A nanobody against a hydrogenase maturation protease

The target is a hydrogenase maturation protease from an Acidobacteriota bacterium, or possibly one domain of it. The site spans loops, helices and a strand. All structures and binding effects here come from computation, not measurement, and may be mistaken.

Target sequence: MNKSGLTQHDGKALLIGIGNEWRGDDGVGILAARMIREAMIESLTVIEQSGDGAQLMEAWQGAGKVIIIDAMQSGAAPGAFRLMNAGQSPLPANILKGSSHTFGLVEAIELSRALGTLPRELFVYGIEGKQFEIGSALSAEAVKAAETLVAEFQKNV

Starting nanobody: QVQLVESGGGLVQAGGSLRLSCAVSGRTSSLFSLGWFRQAPGKEREFVAGIRASSTTPYVADSAKGRFTISRDNAKNSVYLQMDSLKPEDTALYYCAANVILPRISGSSGRTDIYWGQGTQVTVSS

Predicted starting complex, target first:
Amino acid sequence: MNKSGLTQHDGKALLIGIGNEWRGDDGVGILAARMIREAMIESLTVIEQSGDGAQLMEAWQGAGKVIIIDAMQSGAAPGAFRLMNAGQSPLPANILKGSSHTFGLVEAIELSRALGTLPRELFVYGIEGKQFEIGSALSAEAVKAAETLVAEFQKNV
Amino acid sequence: QVQLVESGGGLVQAGGSLRLSCAVSGRTSSLFSLGWFRQAPGKEREFVAGIRASSTTPYVADSAKGRFTISRDNAKNSVYLQMDSLKPEDTALYYCAANVILPRISGSSGRTDIYWGQGTQVTVSS
């Protein structure tokens, strides 16, 4: 397999913020990605995506390590976050906002696994949202969760 | 202080095309994610297409894939929606929107601000 698709990754981990920035806390993955990009962490390549499965598969083609940040709606307290290792086991089907697409994050992961093209390491950070109405602001809880996550990335690089 | 002005709507027969334009004034559009939304009578406003501030890669709602194309002209502070193969279901008031998500800037910019235009009507007859 040609490794030329890795040129946009430069051997770094690929971080993908997923979300709909127009629907309140569904924009938290986008906010976190922007915060991480501004932190100038050299070990990461940072992109933003809607959660469309075809675009995700194209983006992570050939990547060795992928980190996803996405909103959750699981019934947990707003601002709670959870690390999931999708490289080792399937994600829960019904808690990530990226799964609201007809073909979204969960479907893209499982198709990539079946095709043998899933990145060797794929981690998902879910951040529990409070509000998802179109035009609503990010909640204070979501913003604080994103800040906490960014601080953790800064410590671990 | 940010103003959005839509134009290009109108009446068109099914299968036809329209091009919507949105002019952004008051601030530099390079700091905004820009998008198109639509609202039909009795329905909630829905996303149609967008371009993120950090990227030139457009994204389009499933209902519009293959038919609608969004583009941005930063020199003119404008965003465009090319609508092809129009269907009666596309009849709606179309809004331009700008979203400013500014991380780490406290006070005036540590928040999401979404600005909306007044809309332009698109009517598709069968």
């Amino acid at each position: 397999m040609n490794k030329s698709g890795l040129t946009q990754h430069d051997g770094k981990a690929l971080l993908i913020g997923i979300g709909n920035e127009w629907r309140g806390d569904d924009g938290v993955g986008i906010l976190a990605a922007r915060m991480i990009r501004e932190a100038m962490i050299e070990s990461l390549t940072v992109i933003e995506q809607s959660g469309d499965g075809a675009q995700l598969m194209e983006a992570w083609q050939g990547a060795g390590k992928v980190i996803i940040i996405d909103a959750m709606q699981s019934g947990a307290a707003p601002g709670a976050f959870r690390l999931m290792n999708a490289g080792q086991s399937p994600l829960p089907a019904n808690i990530l906002k990226g799964s609201s697409h007809t073909f979204g994050l969960v479907e893209a992961i499982e198709l990539s696994r079946a095709l043998g093209t899933l990145p060797r390491e794929l981690f998902v950070y879910g951040i529990e949202g409070k509000q998802f109405e179109i035009g609503s602001a990010l909640s204070a809880e979501a913003v604080k969760a994103a800040e906490t996550l960014v601080a953790e990335f800064q410590k671990n690089v | 202080q940010v103003q959005l002005v839509e134009s290009g709507g109108g009446l068109v027969q099914a299968g036809g095309s329209l091009r919507l334009s949105c002019a952004v004034s008051g601030r530099t559009s390079s700091l905004f994610s820009l998008g198109w939304f639509r609202q039909a009578p009795g329905k909630e406003r829905e996303f149609v297409a967008g371009i993120r501030a950090s990227s030139t890669t457009p994204y389009v709602a499933d209902s519009a894939k293959g038919r609608f194309t969004i583009s941005r002209d930063n020199a003119k502070n404008s965003v465009y929606l090319q609508m092809d193969s129009l269907k009666p279901e596309d009849t709606a008031l179309y809004y331009c929107a700008a979203n400013v998500i500014l991380p780490r800037i406290s006070g005036s910019s540590g928040r999401t601000d979404i600005y909306w235009g007044q809309g332009t009507q698109v009517t598709v007859s069968s």

Residues are numbered sequentially along each chain, not by an antibody scheme. The target offers loop residues Glu21, Trp22 and Ile134 through Leu138, helix residues including Ile30, Leu31, Arg34 and Glu147, and Glu48 on the strand. Each round mutates the binder and is compared with the parent sequence, the best design so far.

1. Q: What happens when isoleucine 101 to valine is paired with arginine 104 to serine, both in CDR3? A: Predicted binding is essentially unchanged, and the parent sequence stays. Valine is one carbon smaller but rests against target Leu31 and Arg34 as isoleucine does, so either branched hydrophobic side chain seems adequate. Neither residue at binder position 104 keeps a lasting hold on the target.

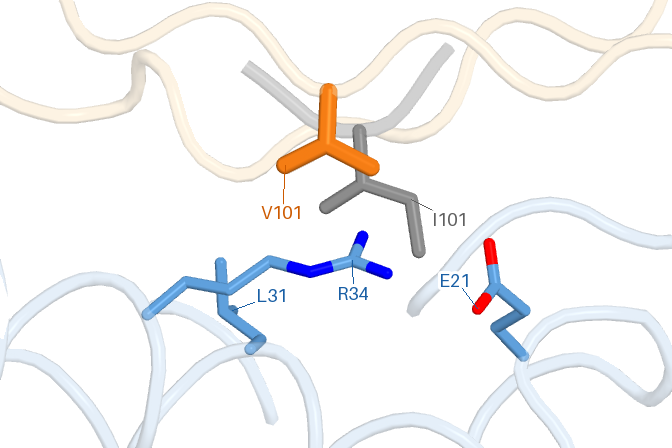
Isoleucine 101 to valine near target Glu21, Leu31 and Arg34, with the old side chain gray, the new one orange and target residues blue. Throughout, dashed lines are the polar contacts of just the one model drawn; the text follows the consensus of the predictions, so the two can differ.

2. Q: How does the binder fare with serine 33 to asparagine in CDR1 and proline 58 to serine in CDR2? A: Predicted binding is weaker, and the pair is dropped. In the parent sequence, Ser33 hydrogen-bonds to target Glu21 and Arg34, while Pro58 has no consistent partner. The variant cannot be placed reliably on the target. A bulkier amide may fit poorly, or losing proline may loosen CDR2; this round cannot separate the two.

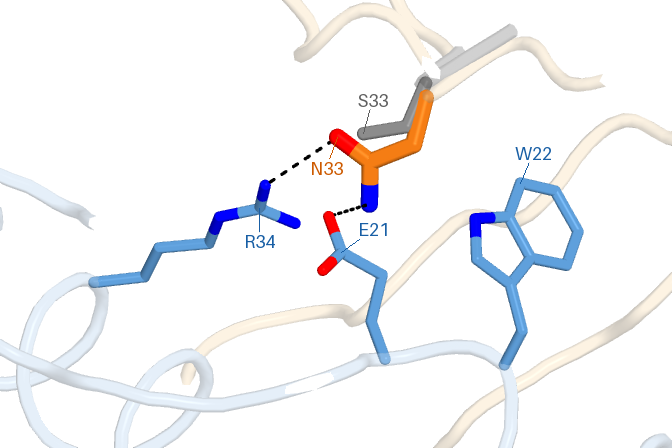
Serine 33 to asparagine, with target Glu21, Trp22 and Arg34.

3. Q: And serine 33 to leucine alone? A: This is predicted to impair binding, so serine stays. The binding geometry is again uncertain. Leucine cannot replace the hydroxyl's hydrogen bonds to target Glu21 and Arg34, and it probably brings unwelcome hydrophobic bulk between these charged groups.

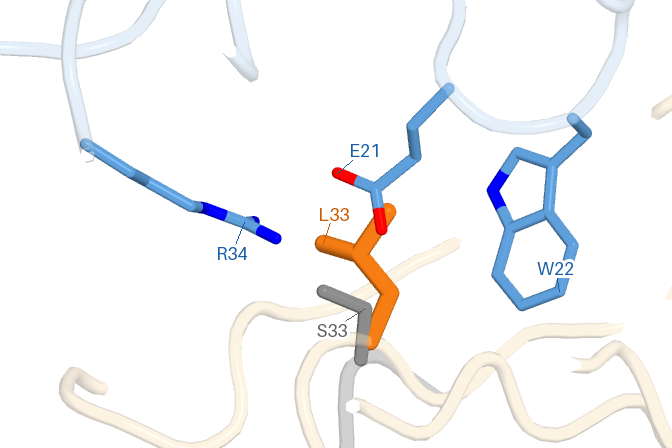
Serine 33 to leucine, laid onto the earlier design's pose, with target Glu21, Trp22 and Arg34.

4. Q: What does glycine 35 to asparagine, in CDR1, do? A: It reduces predicted binding and is not kept. Binder Gly35 only grazes target Trp22, and the variant has no dependable placement. Glycine's value may lie in the room it leaves for the large indole ring.

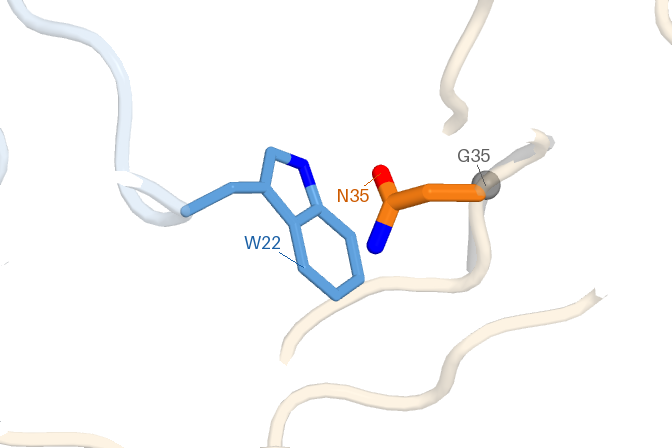
Glycine 35 to asparagine, laid onto the earlier design's pose, with target Trp22.

5. Q: What follows from aspartate 113 to glutamate in CDR3? A: Predicted binding is much stronger, and this becomes the parent sequence. The side chain keeps its charge and grows by one methylene, yet neither version engages the target consistently. Elsewhere, binder Ser33 now rests against target Trp22. The mutation may act through the shape of CDR3, but the contacts do not explain so large a gain.

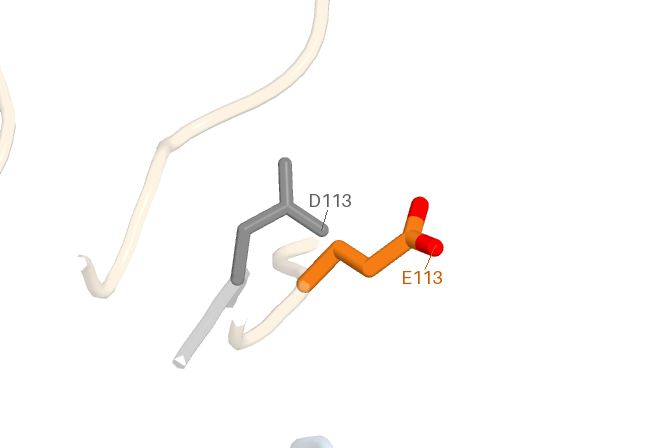
Aspartate 113 to glutamate, with no target residue close enough to be drawn.

6. Q: What about glycine 35 to arginine? A: Predicted binding is sharply reduced, and the mutation is discarded. The glancing contact of binder Gly35 with target Trp22 gives way to a complex too uncertain to interpret. Both neutral asparagine and long, charged arginine do worse here, which suggests a shortage of space.

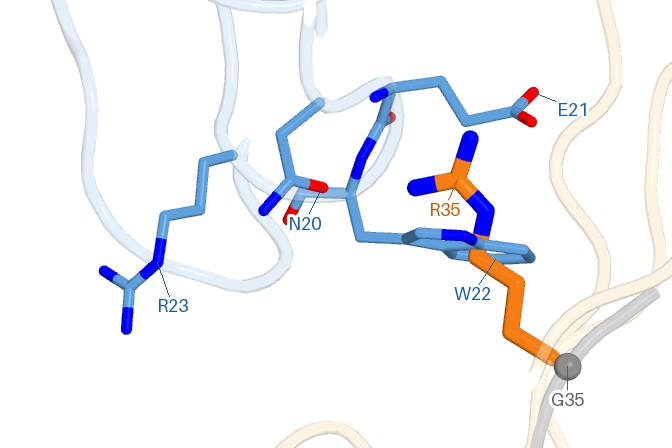
Glycine 35 to arginine, laid onto the earlier design's pose, with target Asn20, Glu21, Trp22 and Arg23.

7. Q: How does alanine 98 to methionine, in CDR3, compare? A: Predicted binding is weaker, so alanine remains. Both residues merely brush target Trp22, and the longer side chain adds no packing. It might disturb the base of the loop, though the contacts show no cause.

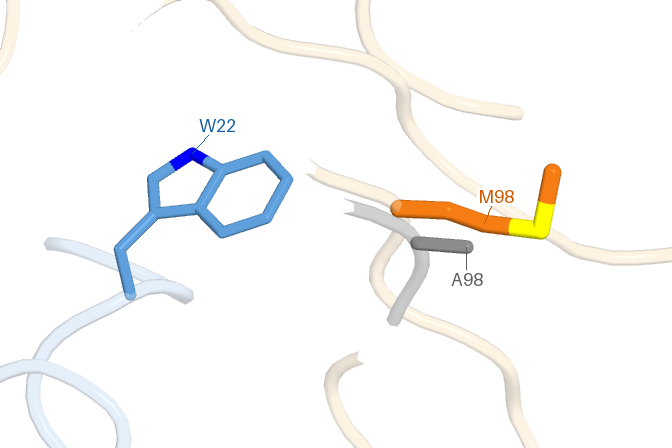
Alanine 98 to methionine, with target Trp22.

8. Q: What comes of threonine 57 to isoleucine in CDR2 with arginine 104 to glycine in CDR3? A: Predicted binding is improved, and both mutations enter the parent sequence. Binder position 57 has no regular target partner before or after. Binder Arg104, which by now forms a salt bridge with target Glu147, loses it on becoming glycine. That bridge appears dispensable, but the contacts leave the gain unexplained, and neither mutation can be credited alone.

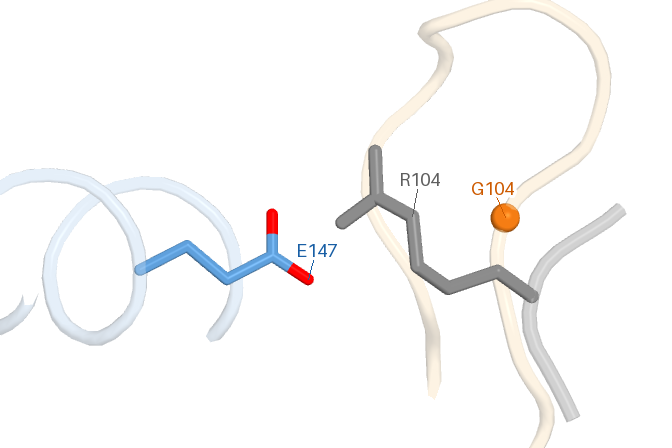
Arginine 104 to glycine, with target Glu147.

9. Q: What if CDR3 takes alanine 98 to glutamate and isoleucine 101 to aspartate? A: The pair is predicted to impair binding severely and is set aside. In the parent sequence, Ala98 skims target Trp22, and Ile101 lies against target Leu31 and Arg34. No trustworthy arrangement emerges for the variant. Aspartate might seem a partner for arginine, but it gives up the hydrophobic surface that isoleucine and valine share. Burying either new charge could be costly, so the blame cannot be assigned.

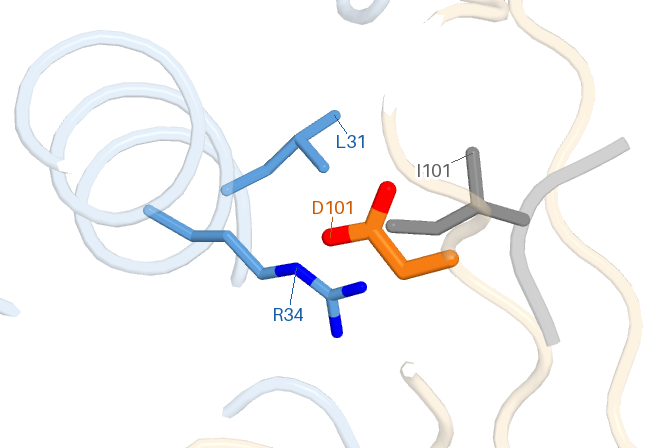
Isoleucine 101 to aspartate, laid onto the earlier design's pose, with target Leu31 and Arg34.

10. Q: How do arginine 52 to asparagine in CDR2 and isoleucine 114 to valine in CDR3 play out? A: Predicted binding is far weaker, and neither is retained. Binder Arg52 lies along target Glu21 and Ile30 and forms a salt bridge with Glu21. Asparagine still touches Glu21 and hydrogen-bonds to the target backbone there and at Gly19, but has no charge. Valine loses binder Ile114's packing against target Trp22 and Gly135. The nanobody shifts, and its Tyr59 stops hydrogen-bonding to target Glu21 and Trp22. Either mutation could contribute.

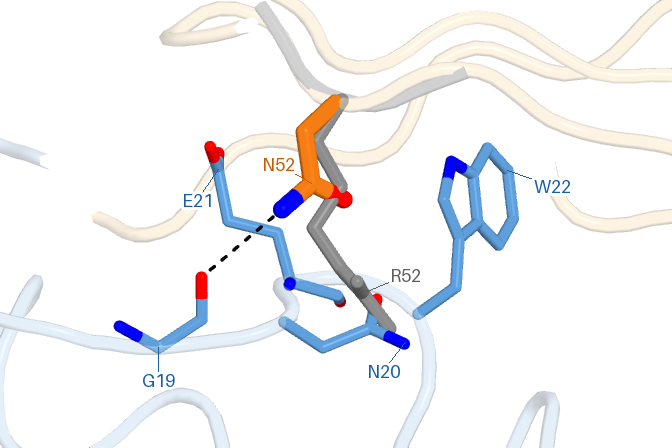
Arginine 52 to asparagine, with the old binder laid onto the new pose beside target Gly19, Asn20, Glu21 and Trp22.

11. Q: What is the effect of serine 33 to glycine with arginine 111 to threonine, the latter in CDR3? A: Predicted binding is reduced, leaving the parent sequence in place. Binder Ser33 hydrogen-bonds to target Glu21 and nestles against it and Trp22, whereas glycine only grazes Trp22. Binder Tyr59 also loses its hydrogen bonds to those residues, despite new bonds elsewhere. Binder position 111 stays at the fringe of target Val143 either way, so the missing serine is the likelier cause, though it is not isolated.

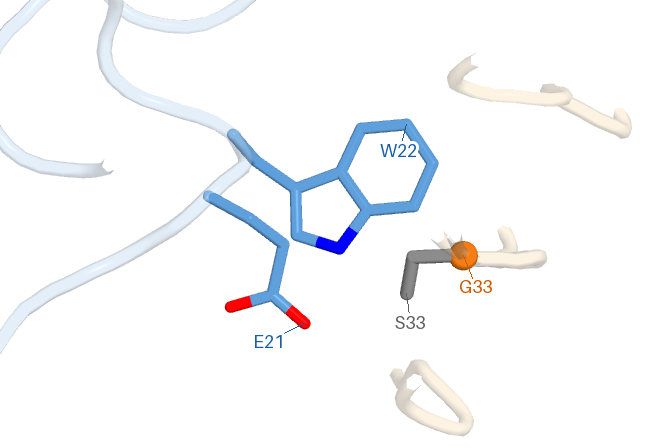
Serine 33 to glycine, with target Glu21 and Trp22.

12. Q: Where does asparagine 99 to histidine, in CDR3, lead? A: To stronger predicted binding and a new parent sequence. Histidine preserves asparagine's hydrogen bond to the backbone of target Glu21 and its packing against Trp22, and now also presses against Glu21. Binder Ile114 gains contact with target Ala137, while binder Thr112 loses packing against target Leu138. The imidazole ring plausibly fills the space better while meeting the same polar need.

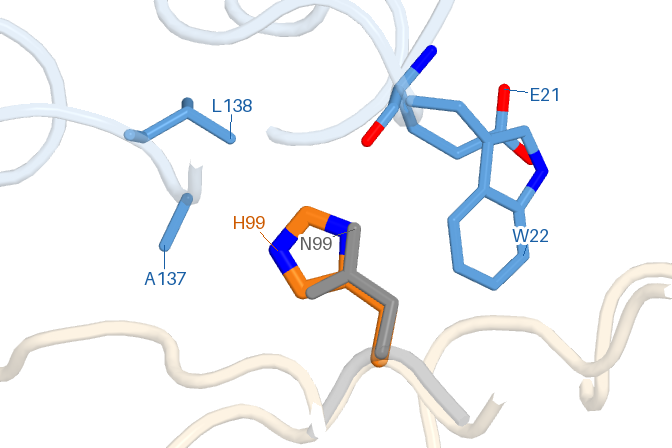
Asparagine 99 to histidine, with target Glu21, Trp22, Ala137 and Leu138.

13. Q: What does serine 33 to tyrosine bring? A: Predicted binding is greatly reduced, and serine is kept. Tyrosine lies against target Glu21 and Trp22 but lacks serine's hydrogen bond to Glu21. New contacts appear, including a salt bridge from binder Arg52 to target Glu48, but binder Tyr59 loses its hydrogen bonds to target Glu21 and Trp22. A hydroxyl at the end of a large ring apparently cannot stand in for one near the backbone.

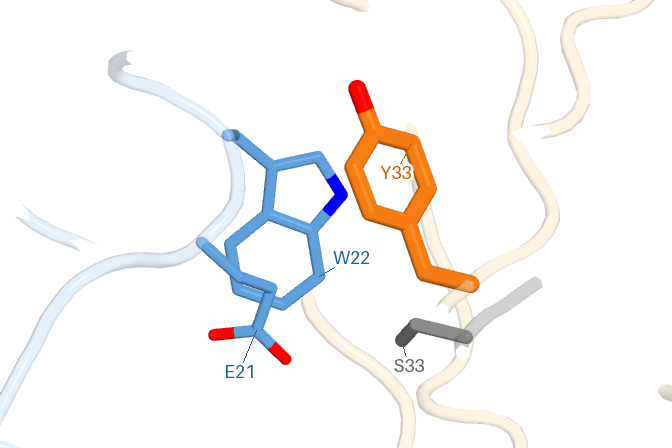
Serine 33 to tyrosine, with target Glu21 and Trp22.

14. Q: And serine 33 to tryptophan? A: Predicted binding is much weaker, so the parent sequence stands. Tryptophan contacts target Glu21 and Trp22, with its hydrogen bond going to the Glu21 backbone. Binder Phe37 leaves target Trp22 and Ile134 for Gly135, and binder Arg52 leaves target Ile30. The bulky ring seems to rearrange neighboring contacts. With glycine, asparagine and leucine variants also faring worse, this position appears to need a side chain both small and polar.

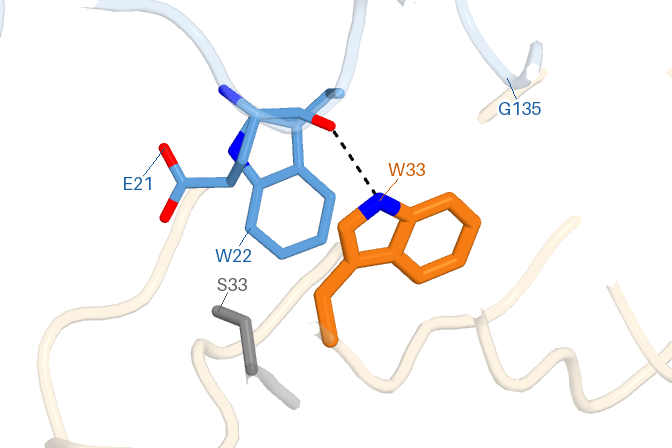
Serine 33 to tryptophan, with target Glu21, Trp22 and Gly135.

15. Q: What results from arginine 52 to serine? A: It is predicted to impair binding greatly and is not adopted. Binder Arg52 spans target Glu21, Ile30 and Glu48 and forms its salt bridge with Glu21; serine scarcely reaches Glu21 and Trp22. The nanobody shifts, and its Leu31 backbone loses a hydrogen bond to target Arg34, while its Phe32 leaves target Glu21 and Ile30. This single mutation, consistent with round 10, suggests that arginine's reach and charge hold the binder in position.

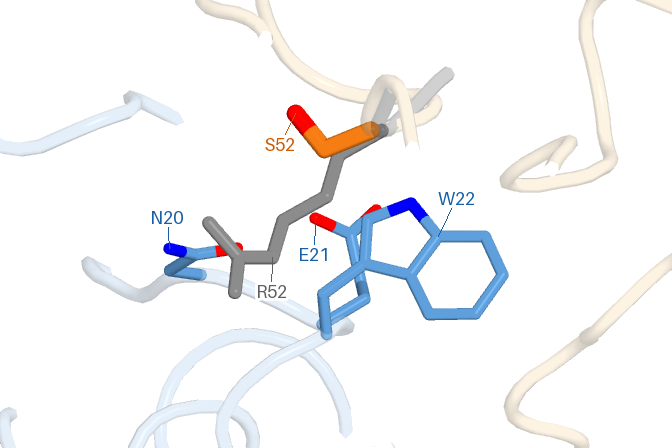
Arginine 52 to serine, with the old binder laid onto the new pose beside target Asn20, Glu21 and Trp22.

The best design is the one from round 12, carrying threonine 57 to isoleucine, asparagine 99 to histidine, arginine 104 to glycine and aspartate 113 to glutamate. Its predicted binding is much stronger than the starting nanobody's, and its interface is modelled with confidence.

Final sequence: QVQLVESGGGLVQAGGSLRLSCAVSGRTSSLFSLGWFRQAPGKEREFVAGIRASSTIPYVADSAKGRFTISRDNAKNSVYLQMDSLKPEDTALYYCAAHVILPGISGSSGRTEIYWGQGTQVTVSS

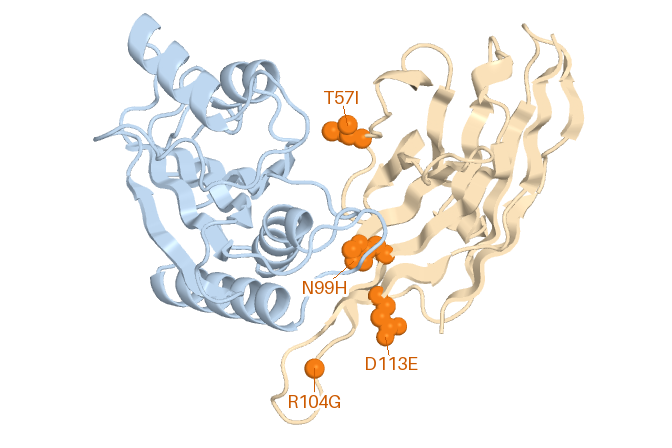
The whole final complex, with the target pale blue, the binder pale orange and side chains that differ from the start as orange spheres.

What does this target want? The predictions favor a binder built around target Glu21 and Trp22. The glutamate suits a long, positive arginine at binder position 52, a small hydroxyl at 33 and histidine over asparagine at 99, with Tyr59 hydrogen-bonding to both target residues. The tryptophan is surrounded by binder Phe37, Phe47, Ala97 and Ile114, with glycine at 35 apparently leaving it room. Target Leu31 and Arg34 suit a branched hydrophobic residue at binder position 101, alongside binder Phe32. The predictions also favor glutamate at binder position 113 and the pairing of Ile57 with Gly104, for reasons the contacts do not reveal. In the binder, they argue against enlarging positions 33, 35 or 98, removing the hydroxyl at 33, shortening Arg52, or placing acids at 98 and 101 together.